The target was 2-amino-4-hydroxy-6-hydroxymethyldihydropteridine diphosphokinase.

Target sequence: MENTSYIALGSNIGDRFEYLCKAVIALRDHTHISVLATSSIYETDPVGYVEQACFLNMVVKIATSLSPFDLLAAMMDIEKKFGRKREVHWGPRTLDLDILLYNHENIETEQLIIPHPRMFERAFVLIPLFEIDESLIIPSVQRPLRSYVEQLSDKGVRIWKSREVVEEQLLGKGGI

Starting minibinder sequence: QLSEEEMAEIRKGFRLKYRREGFTSDSEEEMRLFFLGFVQRFGRWYPIPVPVTEELIQYFVERLRELAAQ

Structure prediction before any mutation:
């Protein structure tokens, strides 16, 4: 599997941890995807927007043989299969998966924008992403991820479950 | 009240959701659900409080009909 990608996962309704676990397992068990690392799971404070429920958020690093578009399709399938308690074709989901980065590529199409256009303003992505890969350089501007993390004025996130526990539970990593 | 810049961001995000997921229904109730799903996903990433008013729902239901007719 020659490609590296980073996926943001979020859940804000019901058993949020269960939904995140199902999503990571679905990624891990996919024939063309391998989960290389997970972040801690972070809970987001609703900053200035009381109508948003608290999310549990995490980032995973994957290896994949899928193209960016085939990866998007696989993630949308996971959202459909595991992100709703009822058979509702349209409407709010309890599980969101988003591609943050794919290799060092810049993609801008009607269906897919990579790097994710809003990731540079969101602590709930930047903090867990930095946790799993401190050395990342953002390909569109050739700027270190660290510099974006340092510019966060209000993080509004806290660890809900440590990376050590998450990786042991979902990836079976000894020596967490 | 939404500024013109905020509305432009909302319209762009709504079109992105359509391009990714498609939509194949004549049901206005399903069109309204599609919009509500968009509002939830958009609100995770964007600091724009999208008002879920009947006026805005109908605006985006019509946009959805236009997109589906293409």
């Amino acid at each position: 599997m020659e490609n590296t990608s980073y996926i943001a996962l979020g859940s804000n309704i019901g058993d949020r941890f269960e939904y995140l676990c199902k999503a990571v397992i679905a990624l891990r068990d996919h024939t063309h995807i391998s989960v290389l690392a997970t972040s801690s799971i972070y809970e987001t404070d609703p900053v200035g927007y009381v109508e948003q429920a608290c999310f549990l958020n995490m980032v995973v690093k994957i290896a994949t043989s899928l193209s960016p578009f085939d990866l998007l399709a696989a993630m949308m399938d996971i959202e459909k299969k595991f992100g709703r308690k009822r058979e509702v074709h349209w409407g709010p989901r309890t599980l969101d998966l988003d591609i943050l980065l794919y290799n060092h590529e810049n993609i801008e199409t009607e269906q897919l924008i990579i790097p994710h256009p809003r990731m540079f303003e969101r602590a709930f992505v930047l903090i867990p992403l930095f946790e799993i890969d401190e050395s990342l350089i953002i390909p569109s501007v050739q700027r270190p991820l660290r510099s974006y993390v340092e510019q966060l004025s209000d993080k509004g996130v806290r660890i809900w479950k440590s990376r050590e526990v998450v990786e042991e539970q979902l990836l079976g990593k000894g020596g967490i | 009240q939404l500024s013109e810049e905020e509305m432009a961001e909302i319209r762009k995000g709504f079109r992105l959701k359509y391009r990714r997921e498609g939509f194949t229904s004549d049901s206005e109730e399903e069109m309204r659900l599609f919009f509500l799903g968009f509002v939830q996903r958009f609100g995770r990433w964007y600091p724009i409080p999208v008002p879920v008013t009947e006026e805005l729902i109908q605006y985006f239901v019509e946009r959805l009909r236009e997109l589906a007719a293409q």

All structures and effects below were computed, and none was confirmed by experiment.

Carrying G43Q, in helix 2, the binder was about unchanged in predicted binding relative to the starting design. G43 had made no steady contact, and the glutamine only grazed the target loop at V47, G48, Y49 and Q52. There seemed to be room for a side chain here, but such light contact apparently added little. The starting design remained the best design so far.

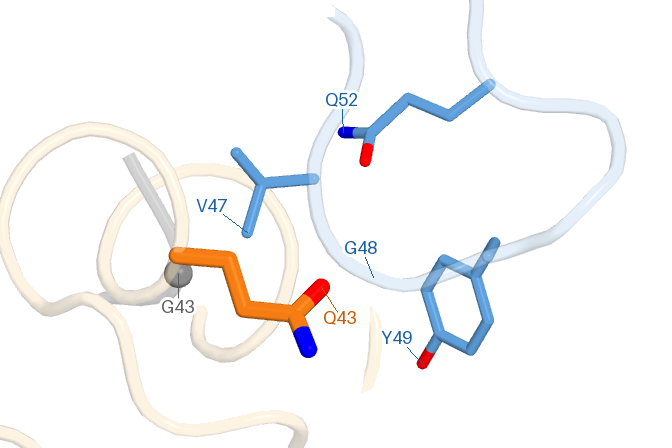
G43Q, with the old residue in gray, the new side chain in orange and target V47, G48, Y49 and Q52 in blue. Dashes in these pictures mark polar contacts in a single prediction; some don't hold up in repeat predictions, and the text doesn't count them.

Once P47L and I48M were introduced into the loop after helix 2, the design became a weaker predicted binder. Binder P47 had brushed target R118 and R122, whereas the leucine packed against R122. Position 48 had no steady contact before or after, and binder W45 gained packing on target M119. The added contacts did not explain the decline, and both replacements were dropped.

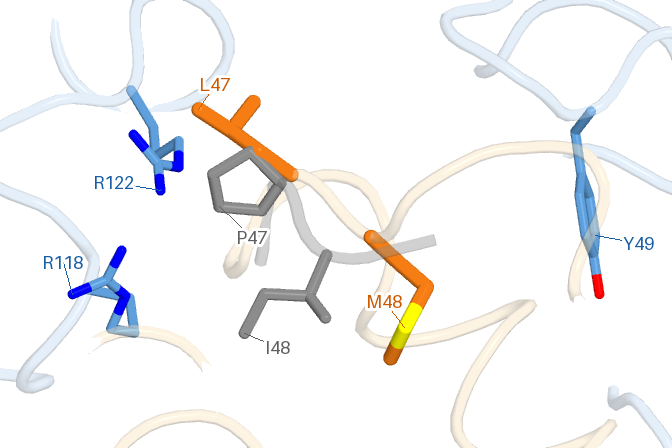
P47L and I48M, shown with target Y49, R118 and R122.

R41Q with W45N, both in helix 2: predicted binding deteriorated sharply against the best design so far. Binder R41 had formed salt bridges with target E79, D96 and D98 and a hydrogen bond to the L97 backbone, while the glutamine only skimmed R93 and D96. Binder W45 had lain against target D98, H116, R118, R122, F124 and V125, while the asparagine kept just a hydrogen bond to D98. Losing the positive charge, the broad ring or both probably caused the fall. Neither replacement was kept.

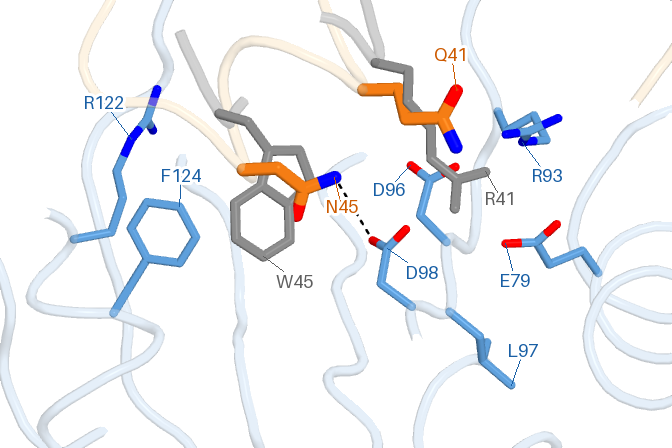
W45N and R41Q among target E79, R93, D96, L97, D98, R122 and F124.

With E21D in helix 1 and E30A in helix 2, the binder was predicted to bind about as well as the best design so far. The shorter aspartate gave up the salt bridge to target R93 and the packing on M76, and the alanine scarcely reached target W90. New contacts elsewhere, including a salt bridge from binder E9 to target R118, may have compensated. The pair was not carried forward.

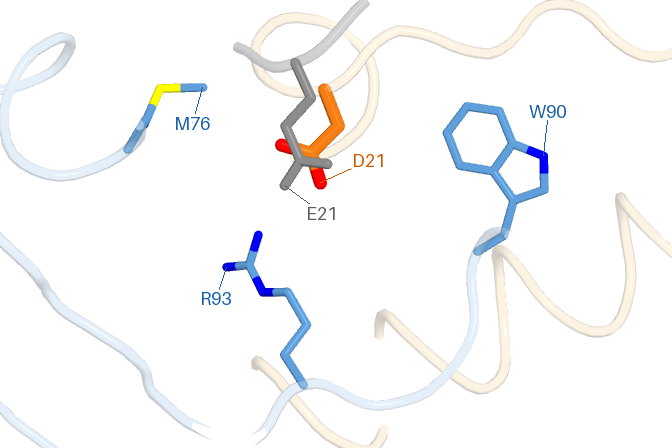
E21D beside target M76, W90 and R93.

Once L16F in helix 1 and G43Q in helix 2 went in together, the design became a tighter predicted binder. Binder L16 had packed only on target Q111, but the phenylalanine spread across E110, Q111, L112 and I113. Binder Q43 packed on target Y49, and binder W45 lost its hydrogen bond to target D98. Since G43Q alone had made little difference, the gain most likely needed L16F, whose flat ring could cover more of this loop. The variant, with both replacements, became the best design so far.

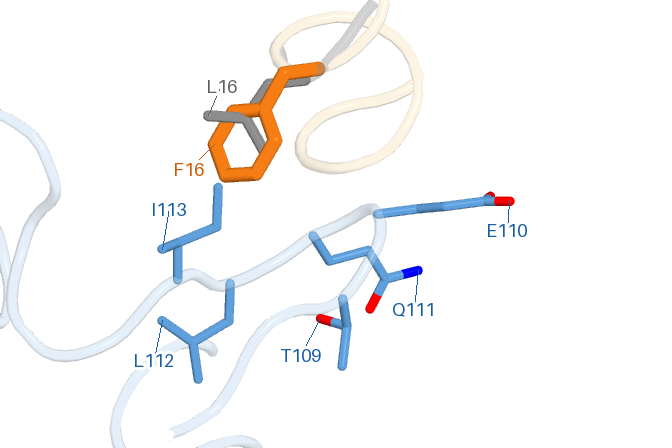
L16F beside target T109, E110, Q111, L112 and I113.

G37A, in helix 2: computed binding held roughly steady. The glycine had been in faint contact with target W90, G91 and P92, and the added methyl group packed on G91 and P92. Meanwhile binder L36 lost its packing on target P92, and binder Q40 its hydrogen bond to target N12. The gains and losses may have cancelled, and G37 was retained.

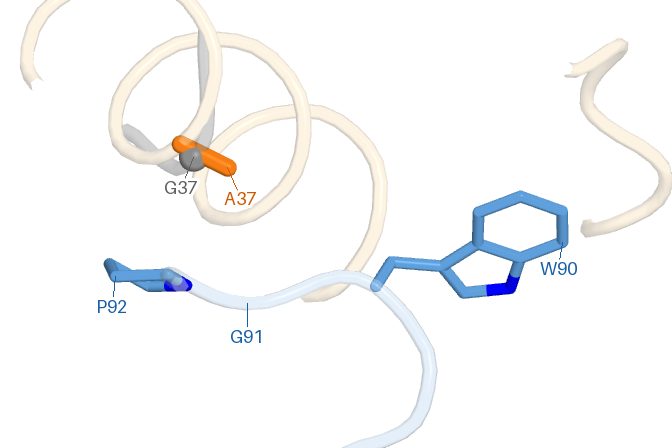
G37A next to target W90, G91 and P92.

Carrying F16L and R20H, both in helix 1, the binder was greatly impaired in predicted binding relative to the best design so far. The leucine only brushed target E110 and Q111, where the ring had covered E110 through I113. Binder R20 had packed on target L72 and M76; the histidine kept M76 and hydrogen-bonded to the Q111 backbone. The result fitted a preference for phenylalanine at position 16, although the share due to R20H could not be separated. Both were discarded.

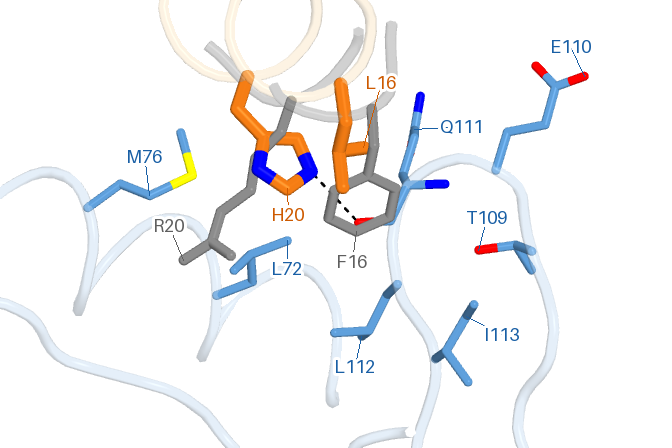
R20H and F16L with target L72, M76 and T109 through I113.

Once P47G in the loop after helix 2 and Q70E at the C-terminus were introduced, the binder was predicted to bind more tightly. The proline had lightly touched target R118 and R122, the glycine lightly touched target V47 and R122, and position 70 had no steady contact in either form. Elsewhere, binder Q43 gained packing on target V47 and a hydrogen bond to its backbone, and binder R19 gained a backbone hydrogen bond to target Q111. Binder R41 lost its links to target E79 and L97. A more flexible loop may have let neighbouring residues settle differently, but neither replacement was tested alone. Both entered the best design so far.

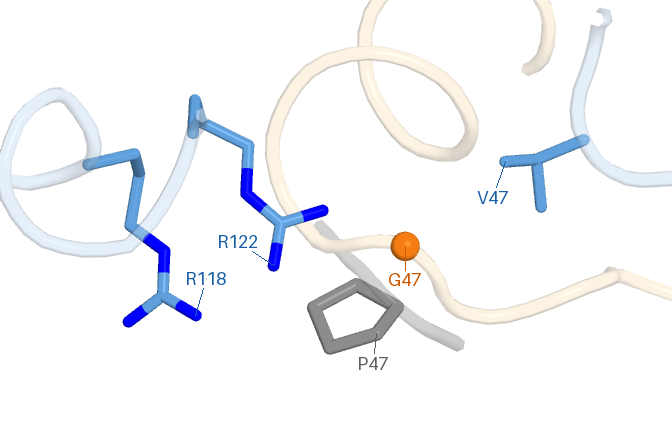
P47G near target V47, R118 and R122.

V50L, in the same binder loop: predicted binding stayed about level with the best design so far. Valine and leucine each made only glancing contact with target Y49, so the extra carbon seemed to find nothing more to cover. V50 stayed.

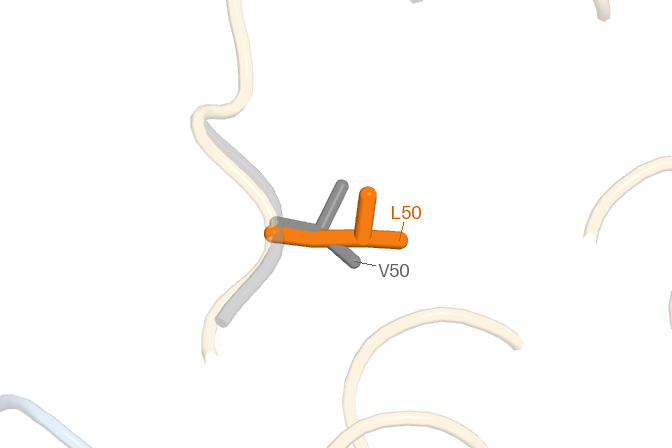
V50L, with no target residue close enough to be drawn.

With R19F in helix 1 and R41A in helix 2, the binder was impaired in modelled binding. The phenylalanine still packed on target E110 but lacked the arginine's salt bridge to it and the backbone hydrogen bond to Q111. The alanine had no steady contact, leaving target D96 and D98 without their bridges to position 41. Binder R15 picked up a salt bridge to target E110. Removing positive charges that faced acidic residues was a plausible cause, though the cost could not be assigned to either position. Both arginines were retained.

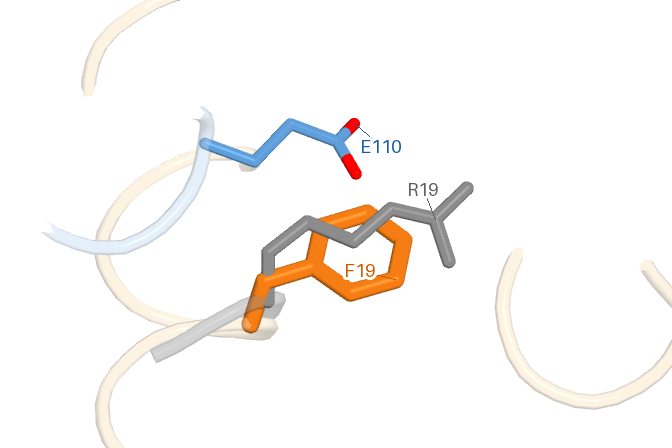
R19F beside target E110.

Once V52K was introduced into the binder loop, the design became a weaker predicted binder. The valine had made no steady contact, whereas the lysine formed a salt bridge with target E51, and binder R41 regained target E79 and L97. However, hydrogen bonds from binder Q40 to target N12 and from binder Q43 to the target V47 backbone disappeared, as did the packing of binder P49 on V47. The new charge pair may have come at the price of shifting the loop. The replacement was dropped.

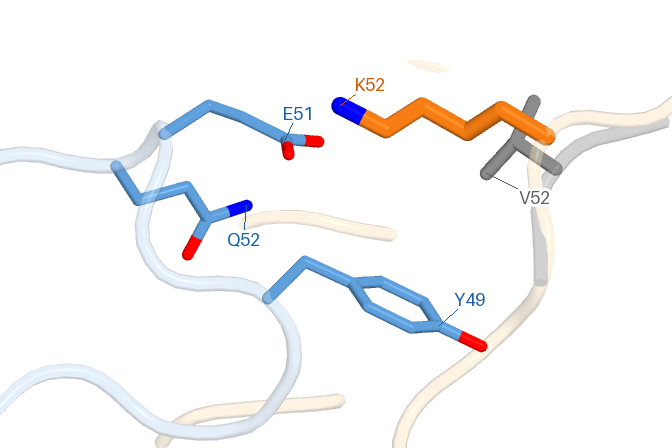
V52K with target Y49, E51 and Q52.

F16H, in helix 1: predicted binding deteriorated against the best design so far. The histidine hydrogen-bonded to the backbone of target E110 and packed on Q111, but no longer packed on E110, L112 or I113. Binder R19 and R20 also lost hydrogen bonds to target Q111, and R20 came off target L72. This single replacement suggested that broad nonpolar coverage was worth more here than a hydrogen bond from a smaller, polar ring. F16 was kept.

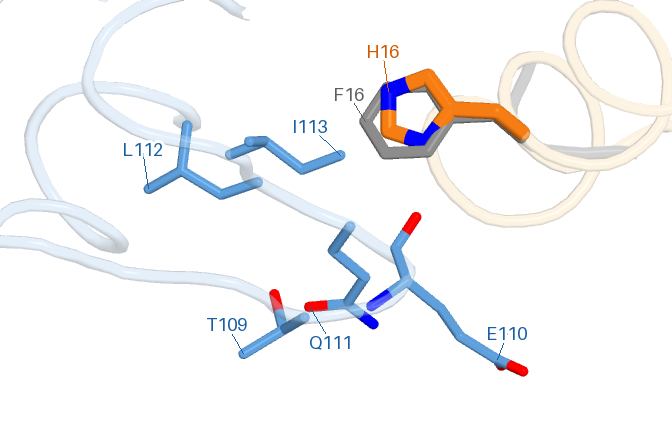
F16H alongside the target loop from T109 to I113.

Carrying I10A, in helix 1, the binder was improved in predicted binding relative to the best design so far. Neither isoleucine nor alanine made steady contact with the target, and the only gain was distant packing of binder P49 on target G48. The contacts offered no clear explanation, though an indirect effect on how the binder sat was possible. This variant became the best design so far.

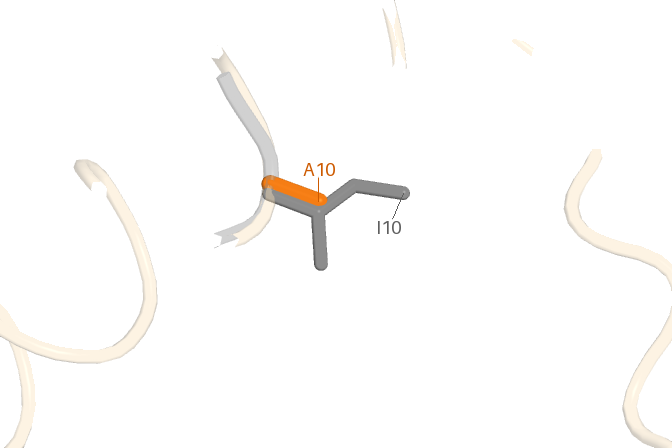
I10A, with no target residue near enough to be shown.

Once F16R in helix 1 and G47P in the loop were introduced, the design became a far weaker predicted binder. The arginine hydrogen-bonded to the target E110 backbone and packed on Q111 and I113, but lost the ring's packing on E110 and L112. The proline packed on target R122, while binder Q43 and P49 lost their packing on target V47 and binder Y46 lost its backbone hydrogen bond to R122. Contacts regained by binder R41 evidently did not make up for this. Either replacement could have contributed, and neither was carried forward.

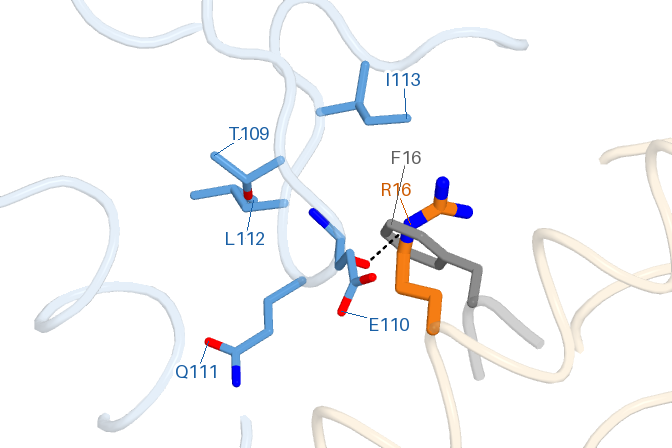
F16R with target T109, E110, Q111, L112 and I113.

T24E, in the loop between helices 1 and 2: computed binding was essentially steady. Both threonine and glutamate sat at the edge of contact with target W90, and the new charge found no partner on the target. T24 was left in place.

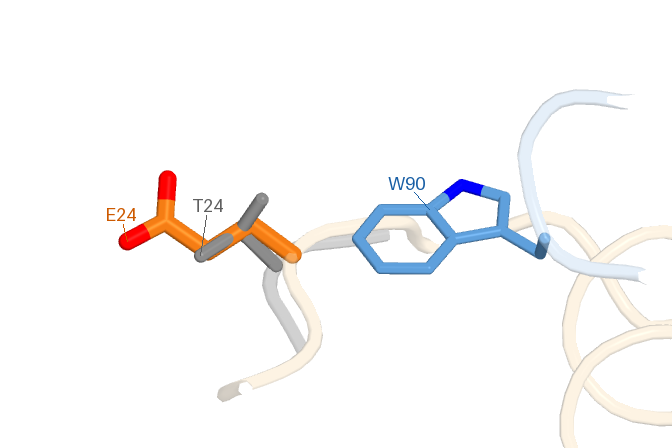
T24E near target W90.

With I48V and P51I, in the loop after helix 2, the binder was about unchanged in predicted binding. Position 48 grazed target V47 with either side chain, and the isoleucine at 51 packed on target Y49 as the proline had. Binder R44 gained a salt bridge to target D96, while binder Q40 lost its hydrogen bond to the target R93 backbone. These nonpolar exchanges appeared to be tolerated, but were not adopted.

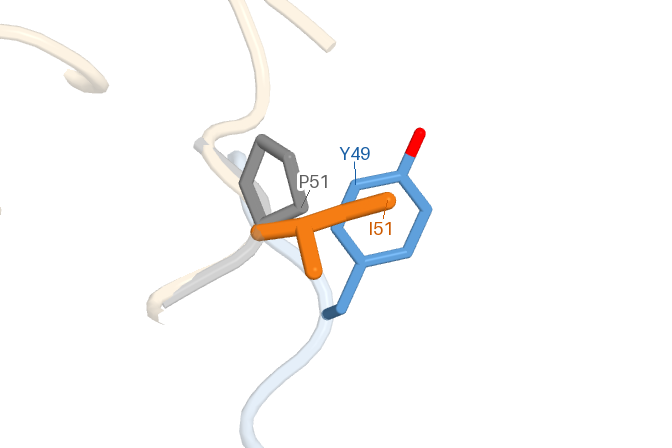
P51I beside target Y49.

The best design overall carried I10A, L16F, G43Q, P47G and Q70E. Its predicted binding was far better than that of the starting design, and its interface was modelled with confidence.

Final sequence: QLSEEEMAEARKGFRFKYRREGFTSDSEEEMRLFFLGFVQRFQRWYGIPVPVTEELIQYFVERLRELAAE

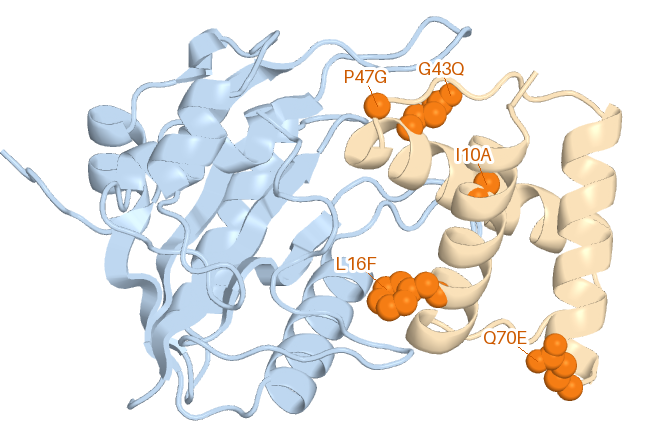
The whole final complex, with the target in pale blue, the binder in pale orange and the side chains that differ from the start as orange spheres.

The predictions favored, most clearly, a large nonpolar ring at binder position 16, lying across target E110 to I113. Histidine did worse there, as did the variants with leucine or arginine. They also favored keeping arginine at 41 against target D96 and D98, tryptophan at 45 against target H116, R118, R122, F124 and V125, and arginines at 19 and 20, facing target E110 and the L72 and M76 patch respectively. These four positions were only changed in paired replacements, so their individual weights remained uncertain.

In the final model, binder F23, L33 and F34 also packed around target W90, binder L36 and Q40 met target P92, and binder R44 lay on target F55 and F124, although none of these was varied. Binder Q43, P49 and P51 held the target loop from V47 to Y49. The favored design had glycine at 47, which arrived together with E70, and alanine at 10, away from the interface. The predictions argued against trading broad packing for a hydrogen bond at 16, stripping the arginines that faced acidic target residues, and placing lysine at 52, where a new salt bridge came with weaker computed binding.